# Shaping a minibinder against an MSBL1 EF-hand domain-containing protein

The surface covered by the binder is largely helical, with a hydrophobic centre and charged edges. It belongs to an EF-hand domain-containing protein from candidate division MSBL1, and the sequence used may be just one domain.

Target sequence: MGESEDQKRRKQEIIGKYHNKKMKEALEPLFQKFQKWKDGEVSHYELSDSIHECHKEMQRIYSIFNSSREFLMKLVEADDDMPFDRNGNRTD

Starting minibinder, 92 residues: SEEEAREIAKEIMEIMAPVISFFGIKNAKKILKRLLRLIARDSGASPALAARIEAAFDRRFPKGPEDEEEFEKILEDLEDEIEEILEEDEDD

Modelled complex:
Amino acid sequence: MGESEDQKRRKQEIIGKYHNKKMKEALEPLFQKFQKWKDGEVSHYELSDSIHECHKEMQRIYSIFNSSREFLMKLVEADDDMPFDRNGNRTD
Amino acid sequence: SEEEAREIAKEIMEIMAPVISFFGIKNAKKILKRLLRLIARDSGASPALAARIEAAFDRRFPKGPEDEEEFEKILEDLEDEIEEILEEDEDD
């Protein structure tokens, strides 16, 4: 009838990968800003702003990943960058 | 029923702000459109009904920066239209 334990675990694994992907994407702009700061192209004031923006982005990511497993799997299916449907089956 | 349609429309509208914040307004349009289709279909909507909801979204979703000042009103009008679409399809 409902969702099996294996299905729950598969979906949780996919959601974890999606969470890590979004965190990596959020960190990348800050990484680039650190490189520019080290090269003298960006002031520590601009770097400090970038740190604050990255932190806010990570908080937004955390917030959406507190959503239900069912919603997160729909989000996975809706995102072209993820090769899974909402049932956890590969789509590529 | 009328209450069921209102609850579904509310569910749809509750995800709008988090998804827009998560992807940015430009990137969020495609993802939200797909999410709306999935949520509508999970609620029992036919493909034709889901397409009507997607079309309402396409018509009303902000097209550029100038529309963002009216964004809350646009979302309220969208919620009302989705509710009407779902109510028209229900049998008692």

The binder's first helix lies against the target's Arg60, Ile61, Ile64 and Phe71. Its second follows the target from Phe71 to Asp80 and also reaches Arg86. All structures and outcomes here are computed estimates of the interface, untested by experiment. Each trial edits the baseline, the best design so far.

## The acidic edge and the Ile61–Ile64 patch

Trial 1 changes lysine 30 to glycine and isoleucine 31 to histidine, and the predicted effect is strongly negative. In the baseline, Lys30 forms a salt bridge with the target's Asp80, while Ile31 rests against its Ala78 and Asp79. The variant cannot be placed reliably. Lost charge, poorer packing and glycine's tendency to loosen a helix could all contribute.

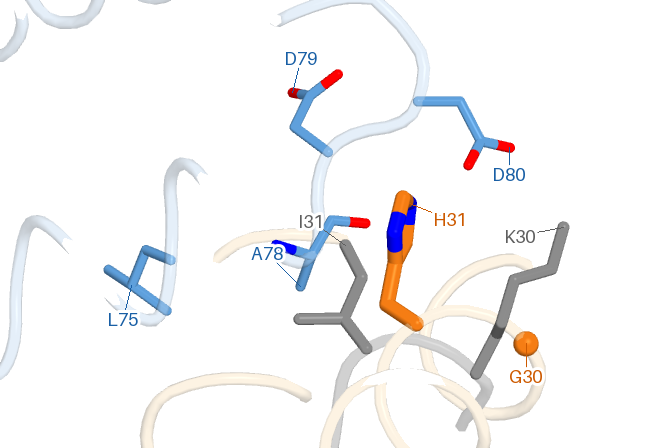
Isoleucine 31 to histidine and lysine 30 to glycine near the target's Ala78, Asp79 and Asp80, with old side chains gray, new ones orange and target residues blue. These views use one predicted model apiece and draw its polar contacts as dashes; a bond that most other predictions lack is treated as absent in the text.

Trial 2, phenylalanine 22 to leucine with lysine 30 to methionine, is predicted to be deleterious. The binder's Phe22 touches the target's Lys22, Ile61, Ile64 and Phe65, whereas leucine reaches only the two isoleucines. Uncharged Met30 gives up the Asp80 salt bridge and finds no lasting partner. Either edit could be responsible.

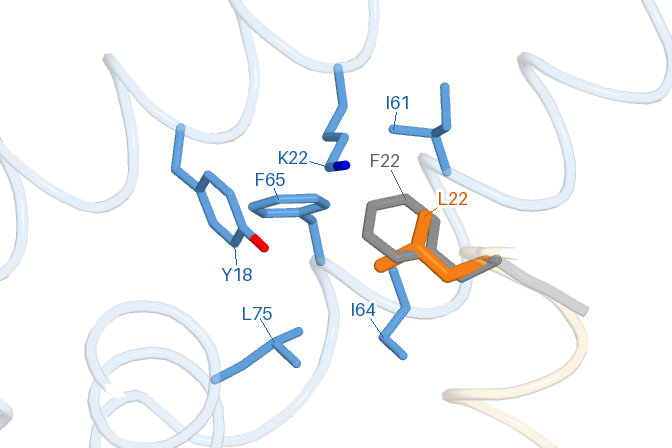
Phenylalanine 22 to leucine beside the target's Ile61, Ile64 and Phe65.

In trial 3, phenylalanine 22 to proline and arginine 34 to valine have a strongly negative predicted effect. Arg34 normally lies against the target's Ala78, hydrogen-bonds to its backbone and pairs with Asp80. Valine can make neither polar interaction, and proline both removes the ring at 22 and may distort the first helix. No dependable pose emerges.

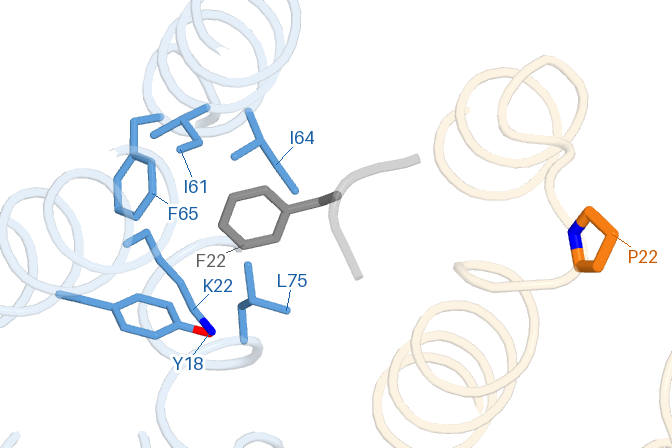
Phenylalanine 22 to proline, overlaid on the earlier design's pose, near the target's Ile61, Ile64 and Phe65.

## Along the two binding helices

Trial 4 changes only leucine 38 to valine and is predicted to be highly deleterious. Leu38 packs against the target's Lys74 and Glu77, whose side chains offer nonpolar carbon beneath their charged tips. With valine, the binder's placement becomes uncertain. I infer that this shorter residue, also less suited to a helix, covers that surface poorly.

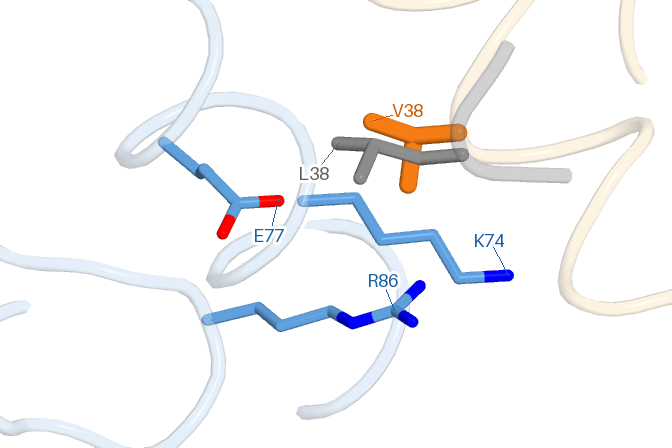
Leucine 38 to valine beside the target's Lys74, Glu77 and Arg86.

For trial 5, phenylalanine 22 to leucine with arginine 34 to glutamine, the predicted effect is strongly negative. No reliable complex is modelled. Glutamine can donate a hydrogen bond but lacks arginine's reach and its charge for the target's Asp80. Since trial 2 retains a pose with Leu22, suspicion falls on position 34, though this pair cannot establish that.

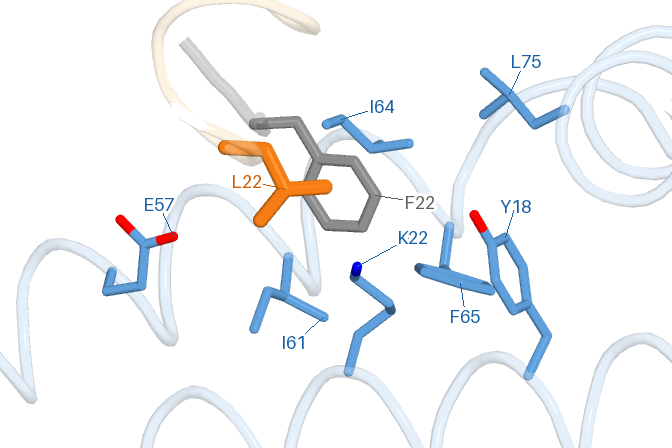
Phenylalanine 22 to leucine near the target's Tyr18, Ile61 and Ile64.

Trial 6 changes isoleucine 20 to valine and asparagine 27 to arginine, and the predicted effect is positive. Neither original residue holds a steady contact, nor does Val20, but Arg27 forms a salt bridge with the target's Asp79. The binder's Phe23, Leu38 and Asp42 also gain packing against Asp79, Arg86 and Lys74, respectively. A long, positive side chain at the acidic edge is the likelier explanation, although it is not tested alone. Both edits enter the baseline.

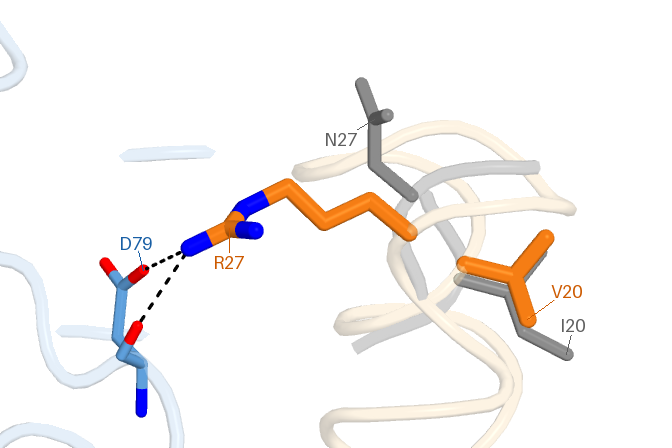
Asparagine 27 to arginine and isoleucine 20 to valine, with the target's Asp79.

Trial 7 combines isoleucine 31 to leucine with leucine 38 to glutamine and is predicted to be highly deleterious. In the baseline, Ile31 covers the target's Ala78 and Asp79, and Leu38 covers Lys74, Glu77 and Arg86. The variant has no trustworthy pose. A polar amide may suit the packing at 38 poorly, but altered branching at 31 could matter too.

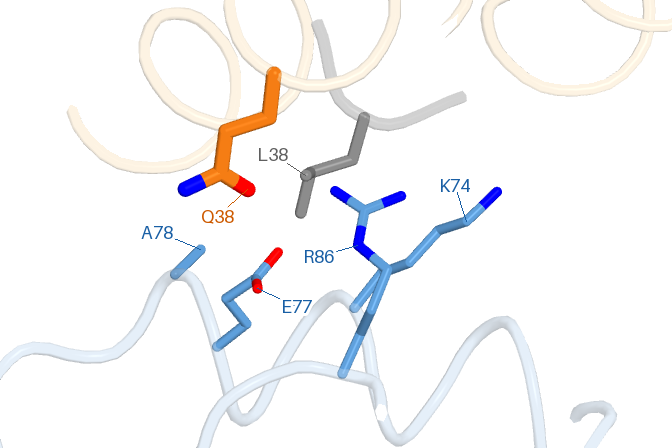
Leucine 38 to glutamine beside the target's Lys74, Glu77 and Arg86.

Trial 8 makes phenylalanine 22 to leucine on its own, and this is predicted to be beneficial. Leucine keeps the target's Ile61 and Ile64, while the contact with its Lys22 passes to the binder's Phe23. Asp42 loses packing against Lys74 and Arg86 but retains its salt bridges. These contacts do not clearly explain the gain, though leucine may fit the isoleucines more comfortably. The result points toward the partner edits in trials 2 and 5, with the caveat that the baseline differs. Leu22 is carried forward.

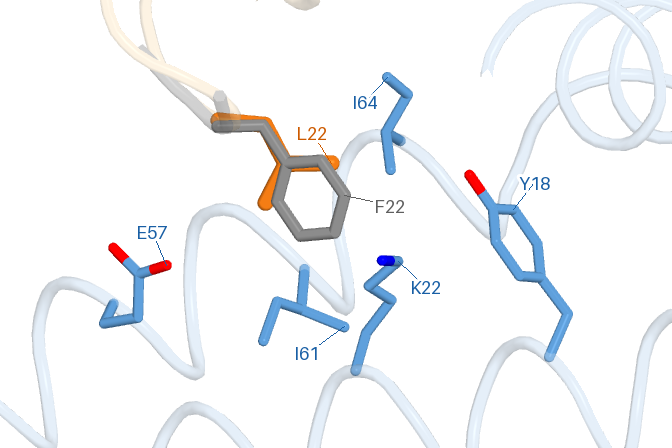
Phenylalanine 22 to leucine against the target's Lys22, Ile61 and Ile64.

In trial 9, phenylalanine 23 to tryptophan with aspartate 42 to glutamate is predicted to be neutral. The larger ring keeps the target's Lys22 and exchanges Asp79 for Ile64. Glu42 preserves the salt bridges to Lys74 and Arg86 and adds packing on the latter. Elsewhere, the binder's Glu11 reaches Ser68 and, along with Ile12, Phe71, while Leu22 loses Ile64 and Leu35 loses Phe71. Gains and losses appear to cancel, and the baseline stands.

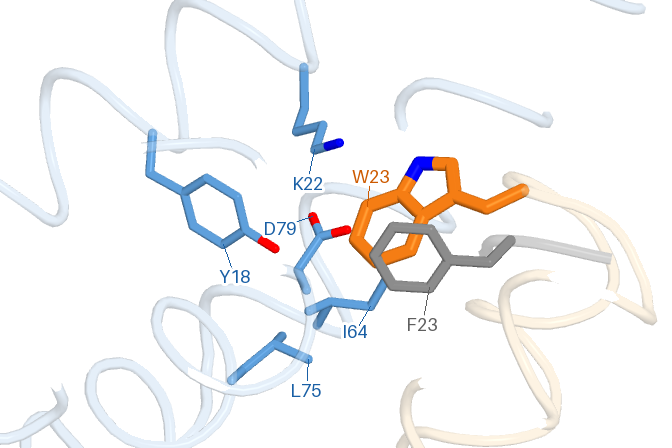
Phenylalanine 23 to tryptophan near the target's Lys22, Ile64 and Asp79.

## Around Phe71 and Lys74

Trial 10 changes isoleucine 15 to alanine and glycine 64 to asparagine, with a positive predicted effect. Alanine still touches the target's Phe71, and the binder's position 64, in a loop, has no steady contact before or after. The binder's Glu11 now packs on Phe71 and hydrogen-bonds to Ser68, including its backbone, while Leu35 loses Leu75. A smaller residue at 15 may let the helix settle closer, but the loop edit cannot be discounted. Both join the baseline.

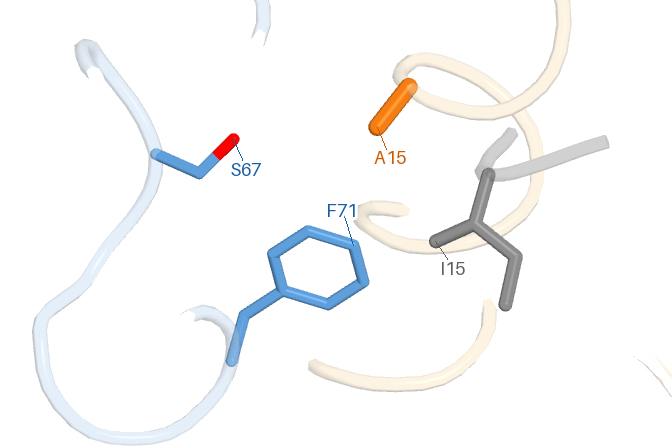
Isoleucine 15 to alanine beside the target's Ser67 and Phe71.

The predicted effect of trial 11, lysine 30 to arginine with leucine 38 to valine, is negative. Lys30 has no steady partner in this baseline, and arginine only grazes the target's Asp79. Val38 keeps Lys74 and Arg86 but loses Glu77, consistent with the shortfall in reach inferred from trial 4. The binder's Arg27 also loses its hydrogen bond to the Asp79 backbone and approaches the target's Lys22, a like charge.

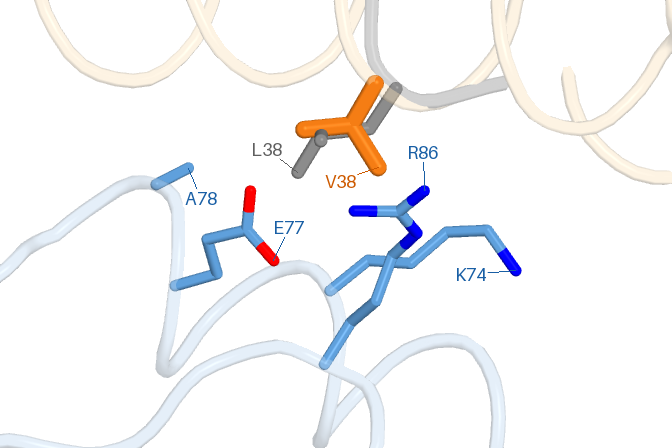
Leucine 38 to valine near the target's Lys74, Glu77 and Arg86.

Trial 12, serine 21 to asparagine with isoleucine 25 to proline, is predicted to be deleterious. Either residue at 21 rests on the target's Arg60, and neither at 25 holds a steady contact. The differences lie further away: the binder's Leu35 regains Leu75, but Glu11 loses Ser68 and Phe71. Either edit might shift the helices, and the local contacts do not say which.

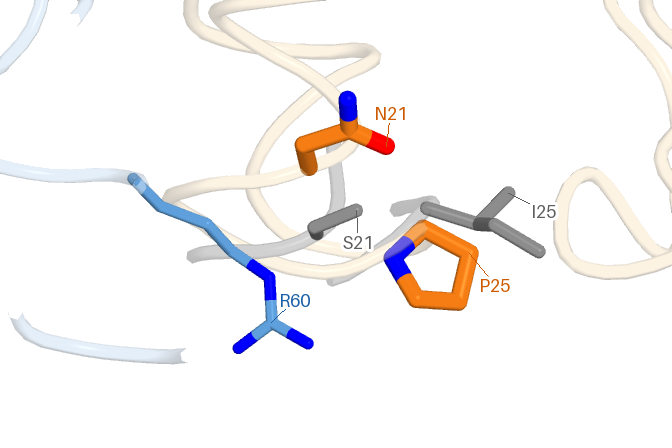
Serine 21 to asparagine and isoleucine 25 to proline, with the target's Arg60.

Trial 13 changes isoleucine 8 to methionine and leucine 35 to valine, and the predicted effect is strongly negative. Ile8 only brushes the target's Lys74, whereas methionine packs against Glu70 and Phe71. Leu35 sits against Phe71, Lys74 and Ala78, which valine scarcely reaches. The binder's Phe23 and Arg27 each lose a contact with Asp79, and Ile31 loses Ala78. Salt bridges from Arg34 to Asp80 and Arg41 to Glu77 do not compensate, suggesting that central packing matters more than added charge pairs.

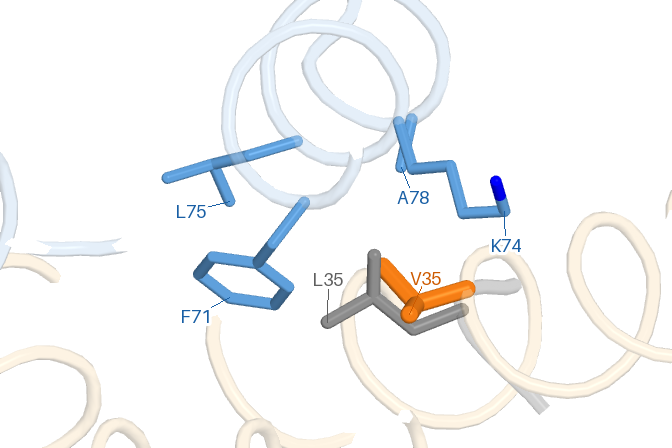
Leucine 35 to valine facing the target's Phe71, Lys74 and Ala78.

Trial 14 pairs arginine 34 to leucine with aspartate 42 to glutamate and is predicted to be highly deleterious. Leucine cannot reproduce Arg34's hydrogen bond to the backbone of the target's Ala78, whereas glutamate keeps the charge that Asp42 presents to Lys74 and Arg86. The complex is too uncertain to read. Because Glu42 appears tolerated in trial 9, losing the arginine is the more probable cause.

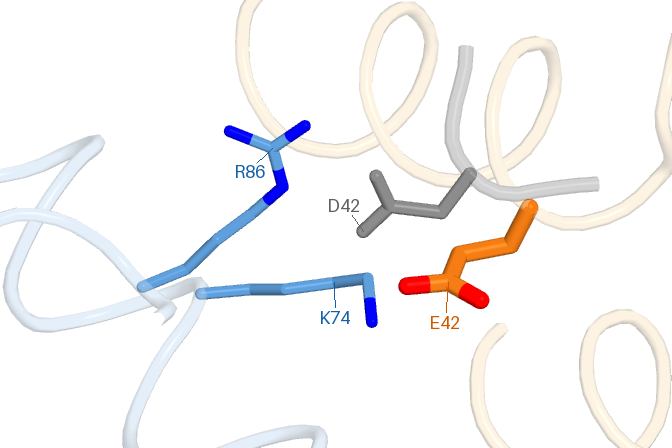
Aspartate 42 to glutamate, overlaid on the earlier design's pose, with the target's Lys74 and Arg86.

## The stretch from Arg60 to Ser68

In trial 15, proline 18 to lysine alone has a strongly negative predicted effect. Proline nestles against the target's Arg60, Ser63 and Ile64. Lysine keeps only Ile64, instead touching Phe71 and hydrogen-bonding to Ser67. The binder's Glu11 loses Ser68 and Phe71, and Arg27 approaches the target's Lys22. A new bridge from Arg27 to Asp81 and contact between the binder's Leu22 and the target's Lys22 fail to offset this. Proline's compact ring probably helps set how the helix sits.

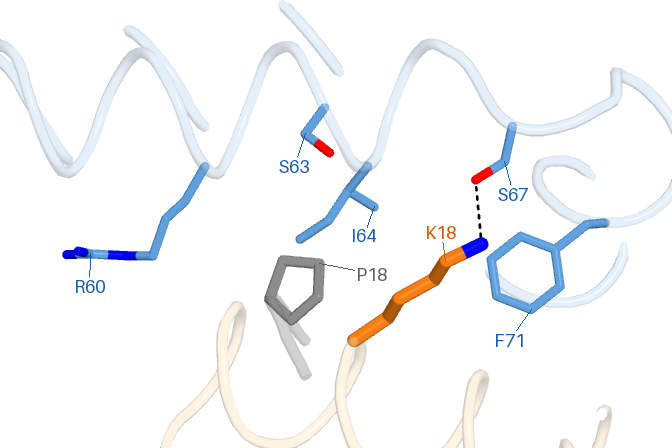
Proline 18 to lysine among the target's Arg60, Ser63, Ile64, Ser67 and Phe71.

Trial 16, glutamate 11 to leucine with proline 18 to valine, is predicted to be highly deleterious. Leu11 retains none of glutamate's contacts with the target's Ser68 and Phe71. Val18 keeps Ile64 but trades Arg60 and Ser63 for Phe71 and Leu75. The binder's Ile12, Val19 and Ser21 lose packing, while Glu14 and Phe23 gain some. The helix seems to have shifted, as with lysine at 18, though the two edits cannot be separated.

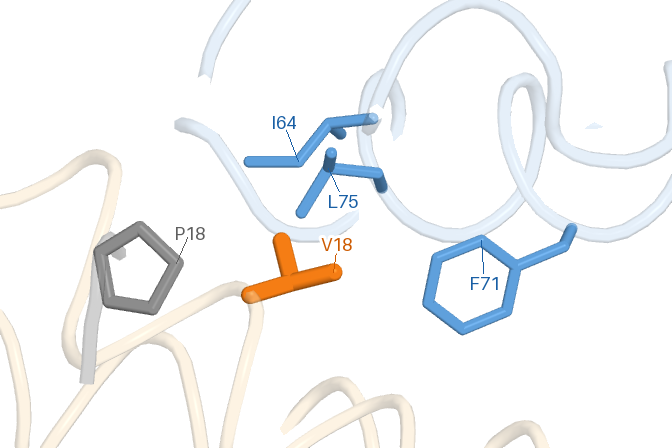
Proline 18 to valine, with the old binder overlaid on the new pose, near the target's Ile64, Phe71 and Leu75.

## The complete interface

The best design is that of trial 10, carrying Ala15, Val20, Leu22, Arg27 and Asn64. Its interface is confidently modelled and predicted to be much better than the starting one.

Final sequence: SEEEAREIAKEIMEAMAPVVSLFGIKRAKKILKRLLRLIARDSGASPALAARIEAAFDRRFPKNPEDEEEFEKILEDLEDEIEEILEEDEDD

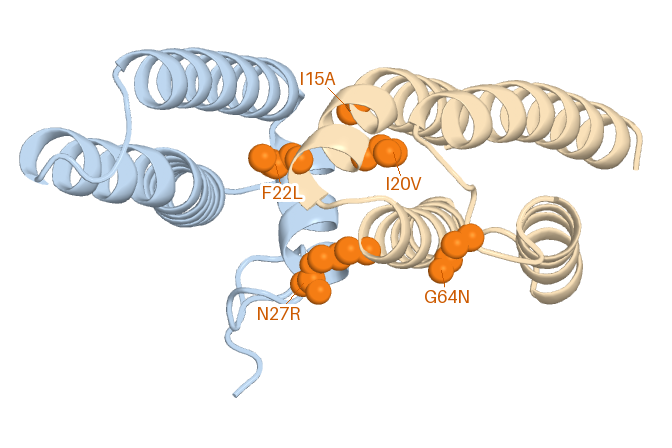
The whole final complex, with the target pale blue, the binder pale orange and side chains that differ from the start as orange spheres.

The predictions favor close nonpolar packing bordered by well-placed polar groups. On the binder's first helix, that means proline at 18 against the target's Arg60, Ser63 and Ile64, and leucine at 22 against Ile61 and Ile64. Position 23 accepts an aromatic ring. With less certainty, alanine suits 15 beside Phe71, and glutamate suits 11 beside Ser68.

On the second helix, they favor Ile31 over the target's Ala78 and full-length leucines at 35 and 38 along Phe71, Lys74 and Glu77. Arginines at 27 and 34 serve Asp79 and the Ala78 backbone, while an acidic residue at 42 meets Lys74 and Arg86.

The predictions argue against shortening Leu38 or putting lysine in place of Pro18. On the evidence of paired edits, they also discourage shortening Leu35, replacing Ile31 or Arg34, and introducing proline at 22 or 25. Extra salt bridges do not appear to make up for disturbed packing.